Fitting a Minibinder to Cytochrome b-c1 Complex Subunit 7-1

How does a small helical protein cover a surface where greasy side chains sit among charges, hydroxyls and exposed backbone? Burying the greasy parts is favorable, but any polar group buried with them gives up its water and needs another partner. That is the problem posed by our target, mitochondrial cytochrome b-c1 complex subunit 7-1 from seed plants.

Here is the target: MASLLKAFIDPKKNFLARMHMKAISTRLRRYGLRYDDLYDQYYSMDIKEAMNRLPREVVDARNQRLKRAMDLSMKHEYLPKDLQAVQTPFRGYLQDMLALVERESKEREALGALPLYQRTLP

And here is our starting binder, 63 residues long: GHENDKLYEKLRKALEKAKGSPDAKEAAQRALIKLLVIEVIEGEEESEKAREAARVLLEILRQ

Computed backbone of the complex, before any changes:
Amino acid sequence: MASLLKAFIDPKKNFLARMHMKAISTRLRRYGLRYDDLYDQYYSMDIKEAMNRLPREVVDARNQRLKRAMDLSMKHEYLPKDLQAVQTPFRGYLQDMLALVERESKEREALGALPLYQRTLP
Amino acid sequence: GHENDKLYEKLRKALEKAKGSPDAKEAAQRALIKLLVIEVIEGEEESEKAREAARVLLEILRQ
């Protein structure tokens, strides 16, 4: 898999990906958002479970950042430039927990795939 | 841009219909994330339809 991807990686696409991420970083700073804030906890059960395991203060800060960002967007405003500069848009808080939850979910599916008769028969 | 205007209009209408329901805040938060993803990830300019959706969204979230 990895070697096939190397063979098909276009240097132009790598440049565009970097520019795309830089543009996303700039827009995240403008609204005081982190990339992890944009995960939709109602999209998948794994995201919902990962959010439920986070400390309350982390979730509350996420919700406050989302509300602030919406208010700025509604007003056609950005954060003051001094505040934009100190944002950490790619400092994550969800991705490690999500990876753990996804691993546990795959393990549960594998166990649930065992035949039912194994649980009730020798 | 204007290519997402149909999406914004559908979202605004759905949020207006959902006002006052037990699930309104949950739906508004999900809509909030969708609007921010479009603006931040896709880089789409705000339109009048997006502003109308955002107004309804803010009203629901302040309840």

The binder meets the target with its second and third helices. Each round alters the best design so far, the current lead, and is judged against it. All structures and outcomes here are computed, and none has been confirmed by experiment.

We begin with V40D+L57W. Val40, on helix two, rests against target Leu28 and Leu38, and its backbone hydrogen-bonds to target Arg27. Leu57, on helix three, has no steady partner. The pair is predicted to bind worse, and no reliable pose emerges. Putting a charge among leucines may be costly, though we cannot separate the two changes.

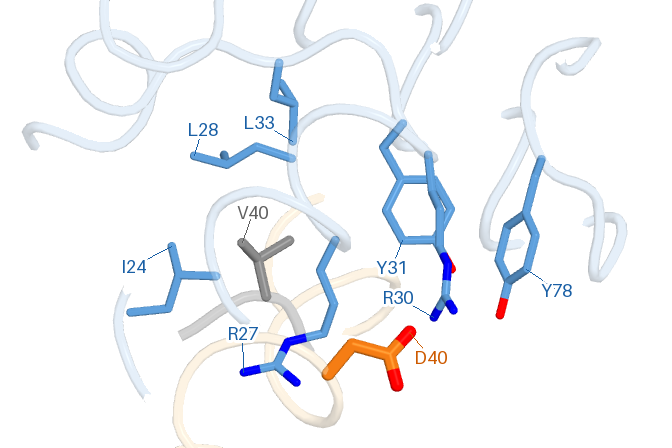
V40D laid onto the earlier pose near target Arg27 and Leu28, with the old side chain gray, the new one orange and target residues blue. Each close-up shows one of several predicted models, with close polar atoms joined by dashes; the text follows the consensus of the predictions, so the two can differ.

Round two tries V37N on helix two, where the valine touches target Leu38. This design is predicted to bind far better and becomes the current lead. The asparagine hydrogen-bonds to the backbone of that same leucine. Satisfying an exposed loop backbone is plausibly one way to improve on valine here.

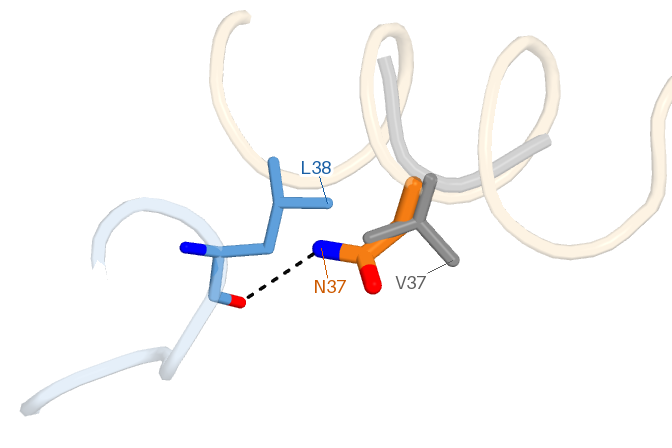
V37N beside target Leu38.

Next comes Q29Y+N37V. Gln29, on helix two, hydrogen-bonds to target Asn63, while Asn37 holds the backbone of target Leu38. The variant is predicted to bind far worse. Both bonds vanish, the tyrosine only grazes target Leu66 and Lys67, and the binder shifts. Undoing the previous gain could explain this, so the tyrosine's share is uncertain.

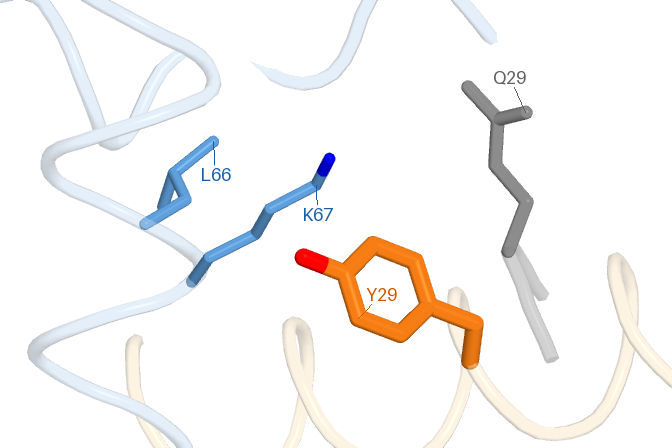
Q29Y near target Leu66 and Lys67, with the old binder laid onto the new pose.

E26R replaces a glutamate, early in helix two, that lies against target Tyr42 and hydrogen-bonds to it. Predicted binding is much worse. Arginine keeps the contact without the bond. Its positive charge may be unwelcome here, but the contacts alone do not explain so large a drop.

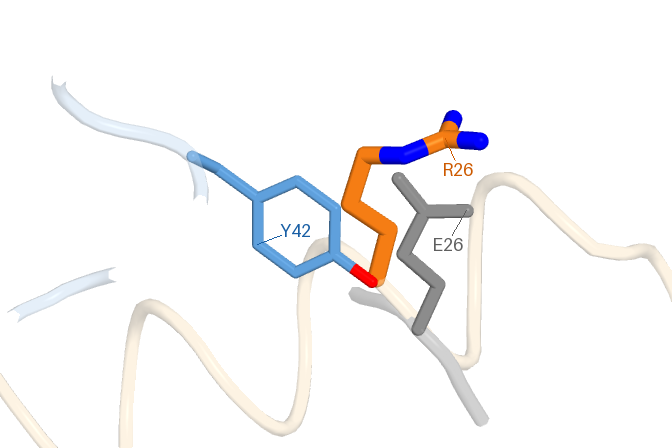
E26R beside target Tyr42.

With L36F we move to the middle of the interface, where the leucine nestles among target Leu66, Ala69 and Met70. This one is predicted to bind worse. The ring reaches additional target residues, Tyr31, Leu33 and Ser73, but the binder's Glu26 and Leu35 lose their partners. Extra bulk probably disturbs how the helix sits.

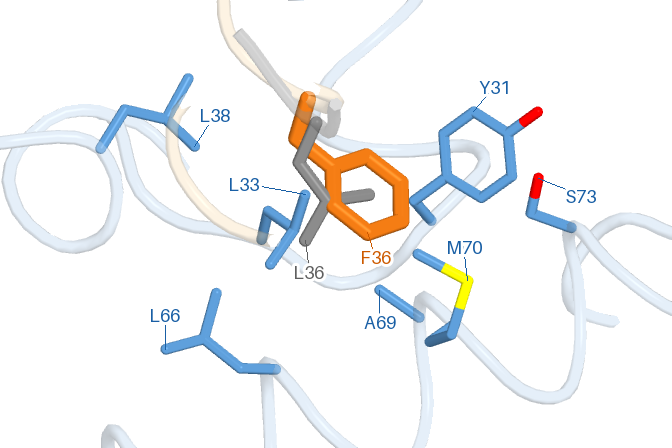
L36F among target Tyr31, Leu33, Ala69, Met70 and Ser73.

Round six, E42Q, removes a charge from a helix two residue that only brushes target Arg27. The result is predicted to bind worse. Glutamine makes the same faint contact, so perhaps what is lost is a longer-range attraction to the arginine.

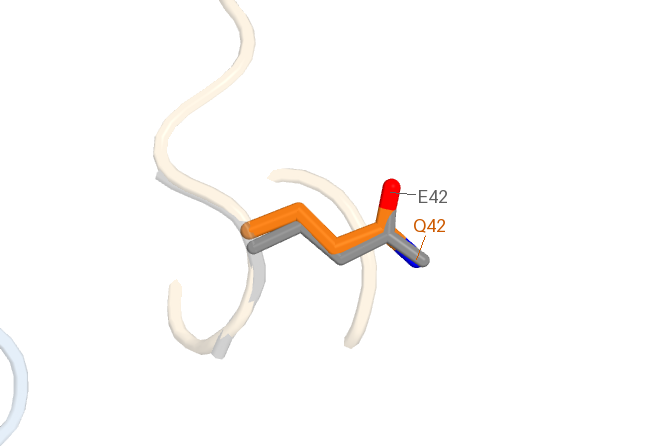
E42Q, with no target residue close enough to be drawn.

Now consider E39I. In the current lead, this helix two glutamate hydrogen-bonds to target Ser73. The variant is predicted to bind far better, and we carry it forward. Isoleucine lies against target Tyr31, while the binder's loop residue Glu46 comes to rest on target Ser73. A nonpolar side chain likely covers the aromatic ring without the cost of stripping water from a carboxylate.

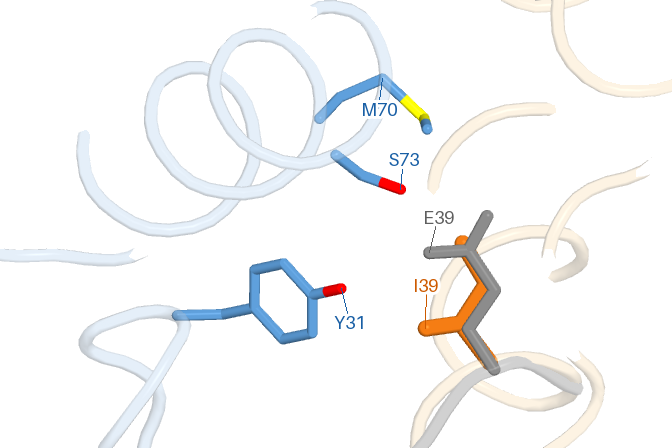
E39I with target Tyr31, Met70 and Ser73.

L32M+L57I alters both helices. Leu32 touches target Leu66 and Met70, and Leu57 by now also touches that methionine. Together the changes are predicted to bind better, and both join the current lead. Met32 extends its reach to target Lys67, Ile57 stays on target Met70, and binder Glu26 and Glu46 gain hydrogen bonds to target Tyr42 and Tyr31, respectively. Methionine's flexibility may improve the fit, but either change could be responsible.

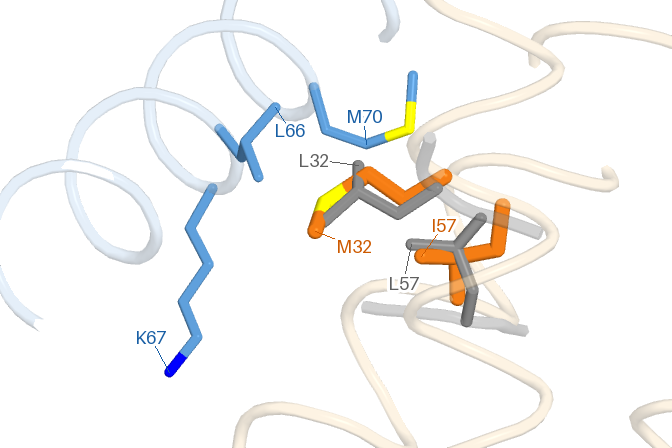
L32M+L57I with target Leu66, Lys67 and Met70.

Round nine is L36Y, at the leucine seated on target Leu66, Ala69 and Met70. It is predicted to bind far worse. Yet the tyrosine hydrogen-bonds to target Ser73 and to the backbones of target Ala69 and Met70. Meanwhile, binder Gln29 loses its bond to target Asn63. As with phenylalanine, new local contacts apparently cannot pay for accommodating a ring.

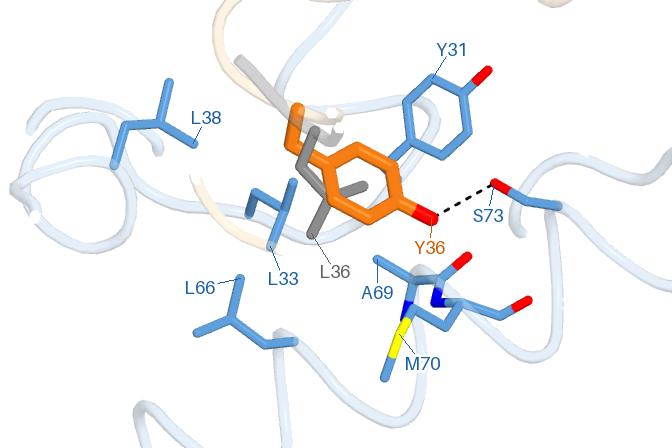
L36Y among target Tyr31, Leu33, Ala69, Met70 and Ser73.

What about V40Y, at the valine that meets target Arg27, Leu28 and Leu38? Here the prediction is for far worse binding. There is no dependable pose to read contacts from, but a reasonable inference is that tyrosine is too large for the space beside the two leucines.

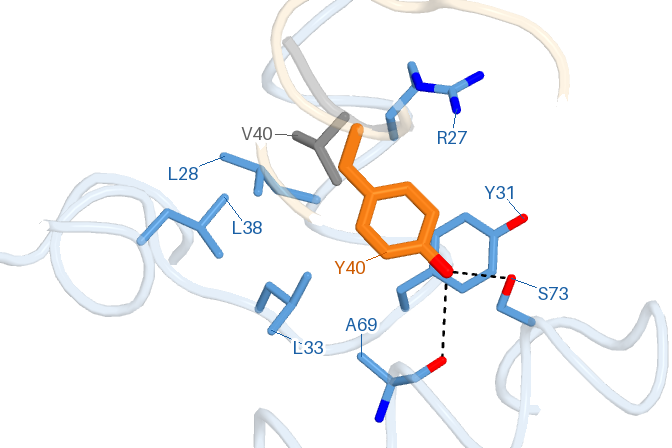
V40Y near target Arg27, Leu28, Tyr31 and Leu38.

M32W+V40Y combines that same substitution with a change at the methionine spanning target Leu66, Lys67 and Met70. This too is predicted to bind far worse, again without a trustworthy pose. Since V40Y alone does comparable damage, we learn little about the tryptophan except that it offers no rescue.

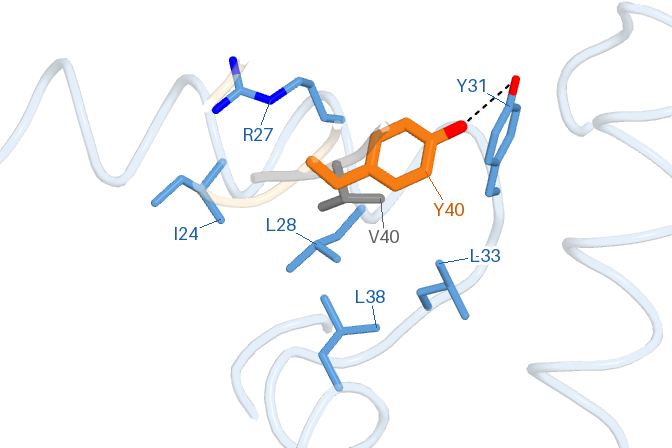
The V40Y change of this pair, near target Ile24, Arg27, Leu28 and Leu38.

In round twelve, L35R replaces a helix two leucine that leans on target Met70. Binding is predicted to be much worse. Arginine keeps that contact and adds a hydrogen bond to target Ser73, but binder Glu46 loses its bond to target Tyr31. Partly burying a charge beside methionine probably costs more than the new bond returns.

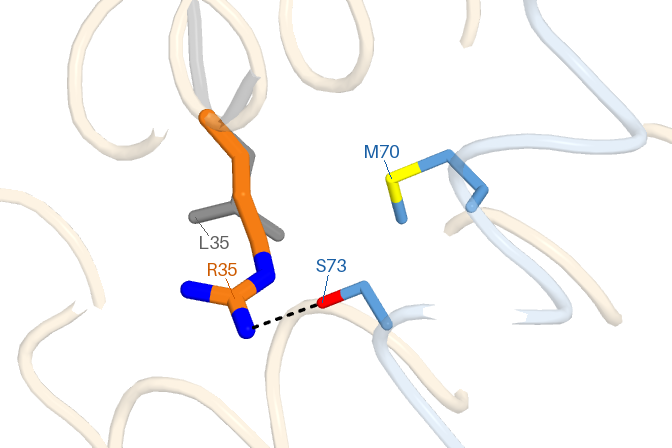
L35R beside target Met70 and Ser73.

N37W exchanges the asparagine bonded to the backbone of target Leu38 for a large aromatic. It is predicted to bind about equally well, and the current lead keeps asparagine. Tryptophan presses against the same leucine, as binder Ile33 now does too. Broad packing may make up for the missing bond in a way the smaller valine cannot.

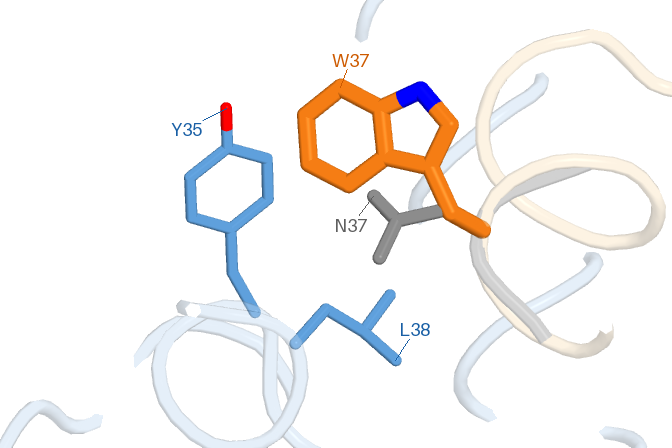
N37W with target Tyr35 and Leu38.

E26M returns to the glutamate that touches and hydrogen-bonds to target Tyr42. Predicted binding is essentially unchanged, so glutamate stays. Methionine retains the packing, and binder Arg30 forms a salt bridge with target Asp40. The hydrogen bond thus looks replaceable, which suggests that the earlier penalty comes from arginine itself.

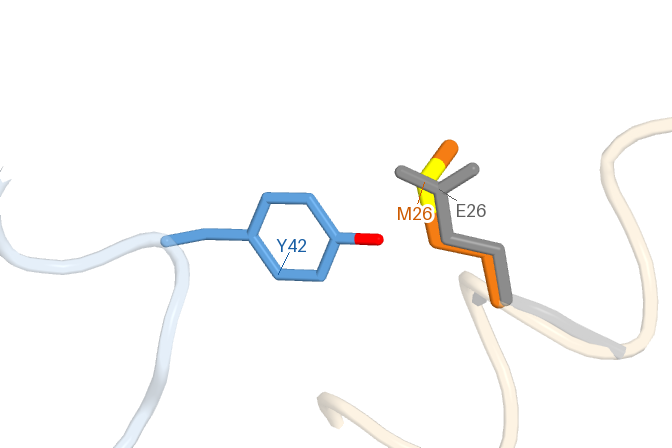
E26M beside target Tyr42.

Over on helix three, L58N changes a leucine lying across target Met70, Asp71 and Met74. The variant is predicted to bind worse. Asparagine scarcely reaches those three, and binder Glu26 and Gln29 lose their hydrogen bonds. A small polar amide seems a poor cover for two methionines.

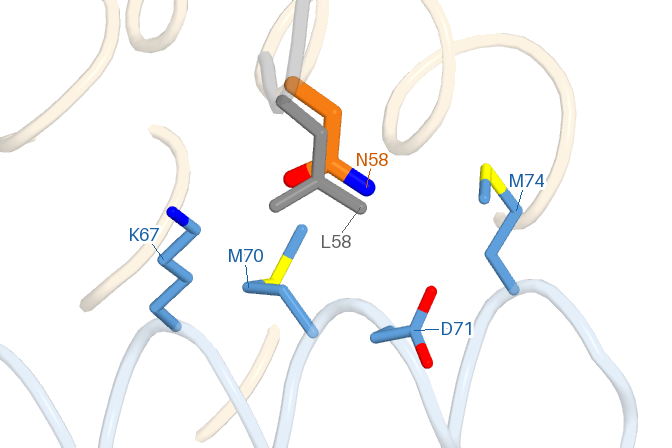
L58N near target Met70, Asp71 and Met74.

V40E+L58Y changes that same leucine along with the valine that sits on target Leu28 and Leu38. The combination is predicted to bind far worse. The binder shifts, with the glutamate hydrogen-bonding to target Tyr31 and the tyrosine keeping only target Met74. The charge may be avoiding the leucines, although either change could drive the movement.

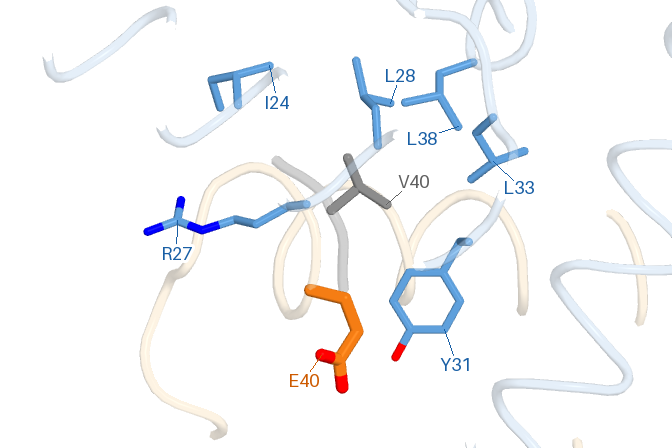
V40E near target Arg27, Leu28, Tyr31 and Leu38.

Round seventeen brings Q29T+I57M, where Gln29 bonds to target Asn63 and Ile57 touches target Met70. We get a design predicted to bind worse. Met57 preserves its contact, but Thr29 finds no stable partner, and binder Arg51 loses a bond to the backbone of target Met74. Threonine may be too short, though its effect is not isolated.

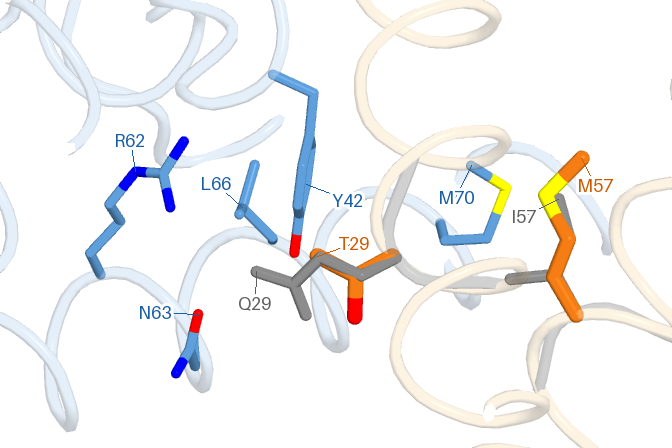
Q29T+I57M with target Asn63, Leu66 and Met70.

I33V+L58A trims two side chains. Ile33, on helix two, touches target Asp40 and Leu66, and Leu58 covers target Met70, Asp71 and Met74. This pair is predicted to bind far worse. Valine still finds target Leu38 and Leu66, whereas alanine has no lasting contact. Uncovering the methionines would fit what we see with L58N, but the valine may contribute too.

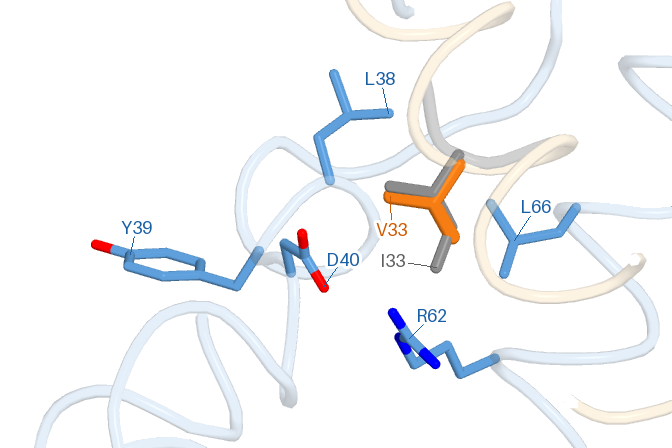
I33V with target Leu38, Asp40 and Leu66.

The best design overall is therefore the lead from round eight, carrying L32M+V37N+E39I+L57I. It is predicted to bind far better than the start, with a confidently modelled interface.

Its sequence is: GHENDKLYEKLRKALEKAKGSPDAKEAAQRAMIKLLNIIVIEGEEESEKAREAARVILEILRQ

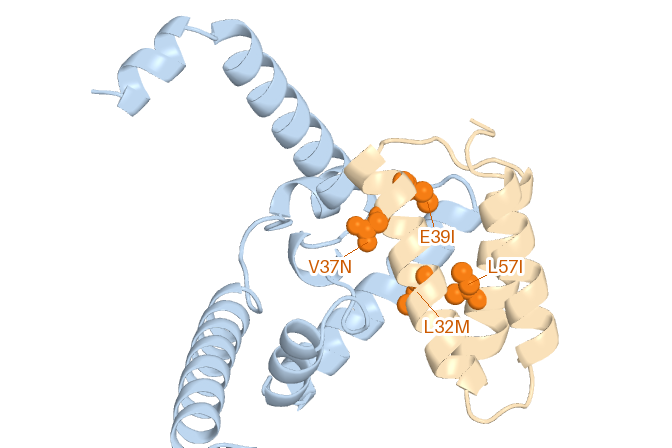
The whole final complex, with the target pale blue, the binder pale orange and the side chains that differ from the start as orange spheres.

So what does this target want? The predictions favor a closely fitted nonpolar face on helix two. On the binder, that means compact Val40 against target Leu28 and Leu38, Leu36 against target Leu66, Ala69 and Met70, Ile39 on target Tyr31, and Leu35 on target Met70. From helix three, Leu58 covers target Met70 and Met74. Binder Met32 and Ile57 are favored as a pair around target Met70.

Around that core, the predictions favor asparagine at binder position 37 to engage the backbone of target Leu38, with tryptophan a comparable alternative. Binder position 26 accepts glutamate or methionine against target Tyr42, and position 42 prefers glutamate to glutamine. Keeping Gln29 within reach of target Asn63 also looks useful, though the evidence comes only from paired changes.

They disfavor aromatic rings at binder positions 36 and 40, arginine at 26 or 35, valine at 37, glutamate at 39, a small polar side chain at 58, and probably acids at 40 and alanine at 58. In the middle of this interface, a side chain of suitable size and nonpolar character is expected to serve better than one that simply adds hydrogen bonds.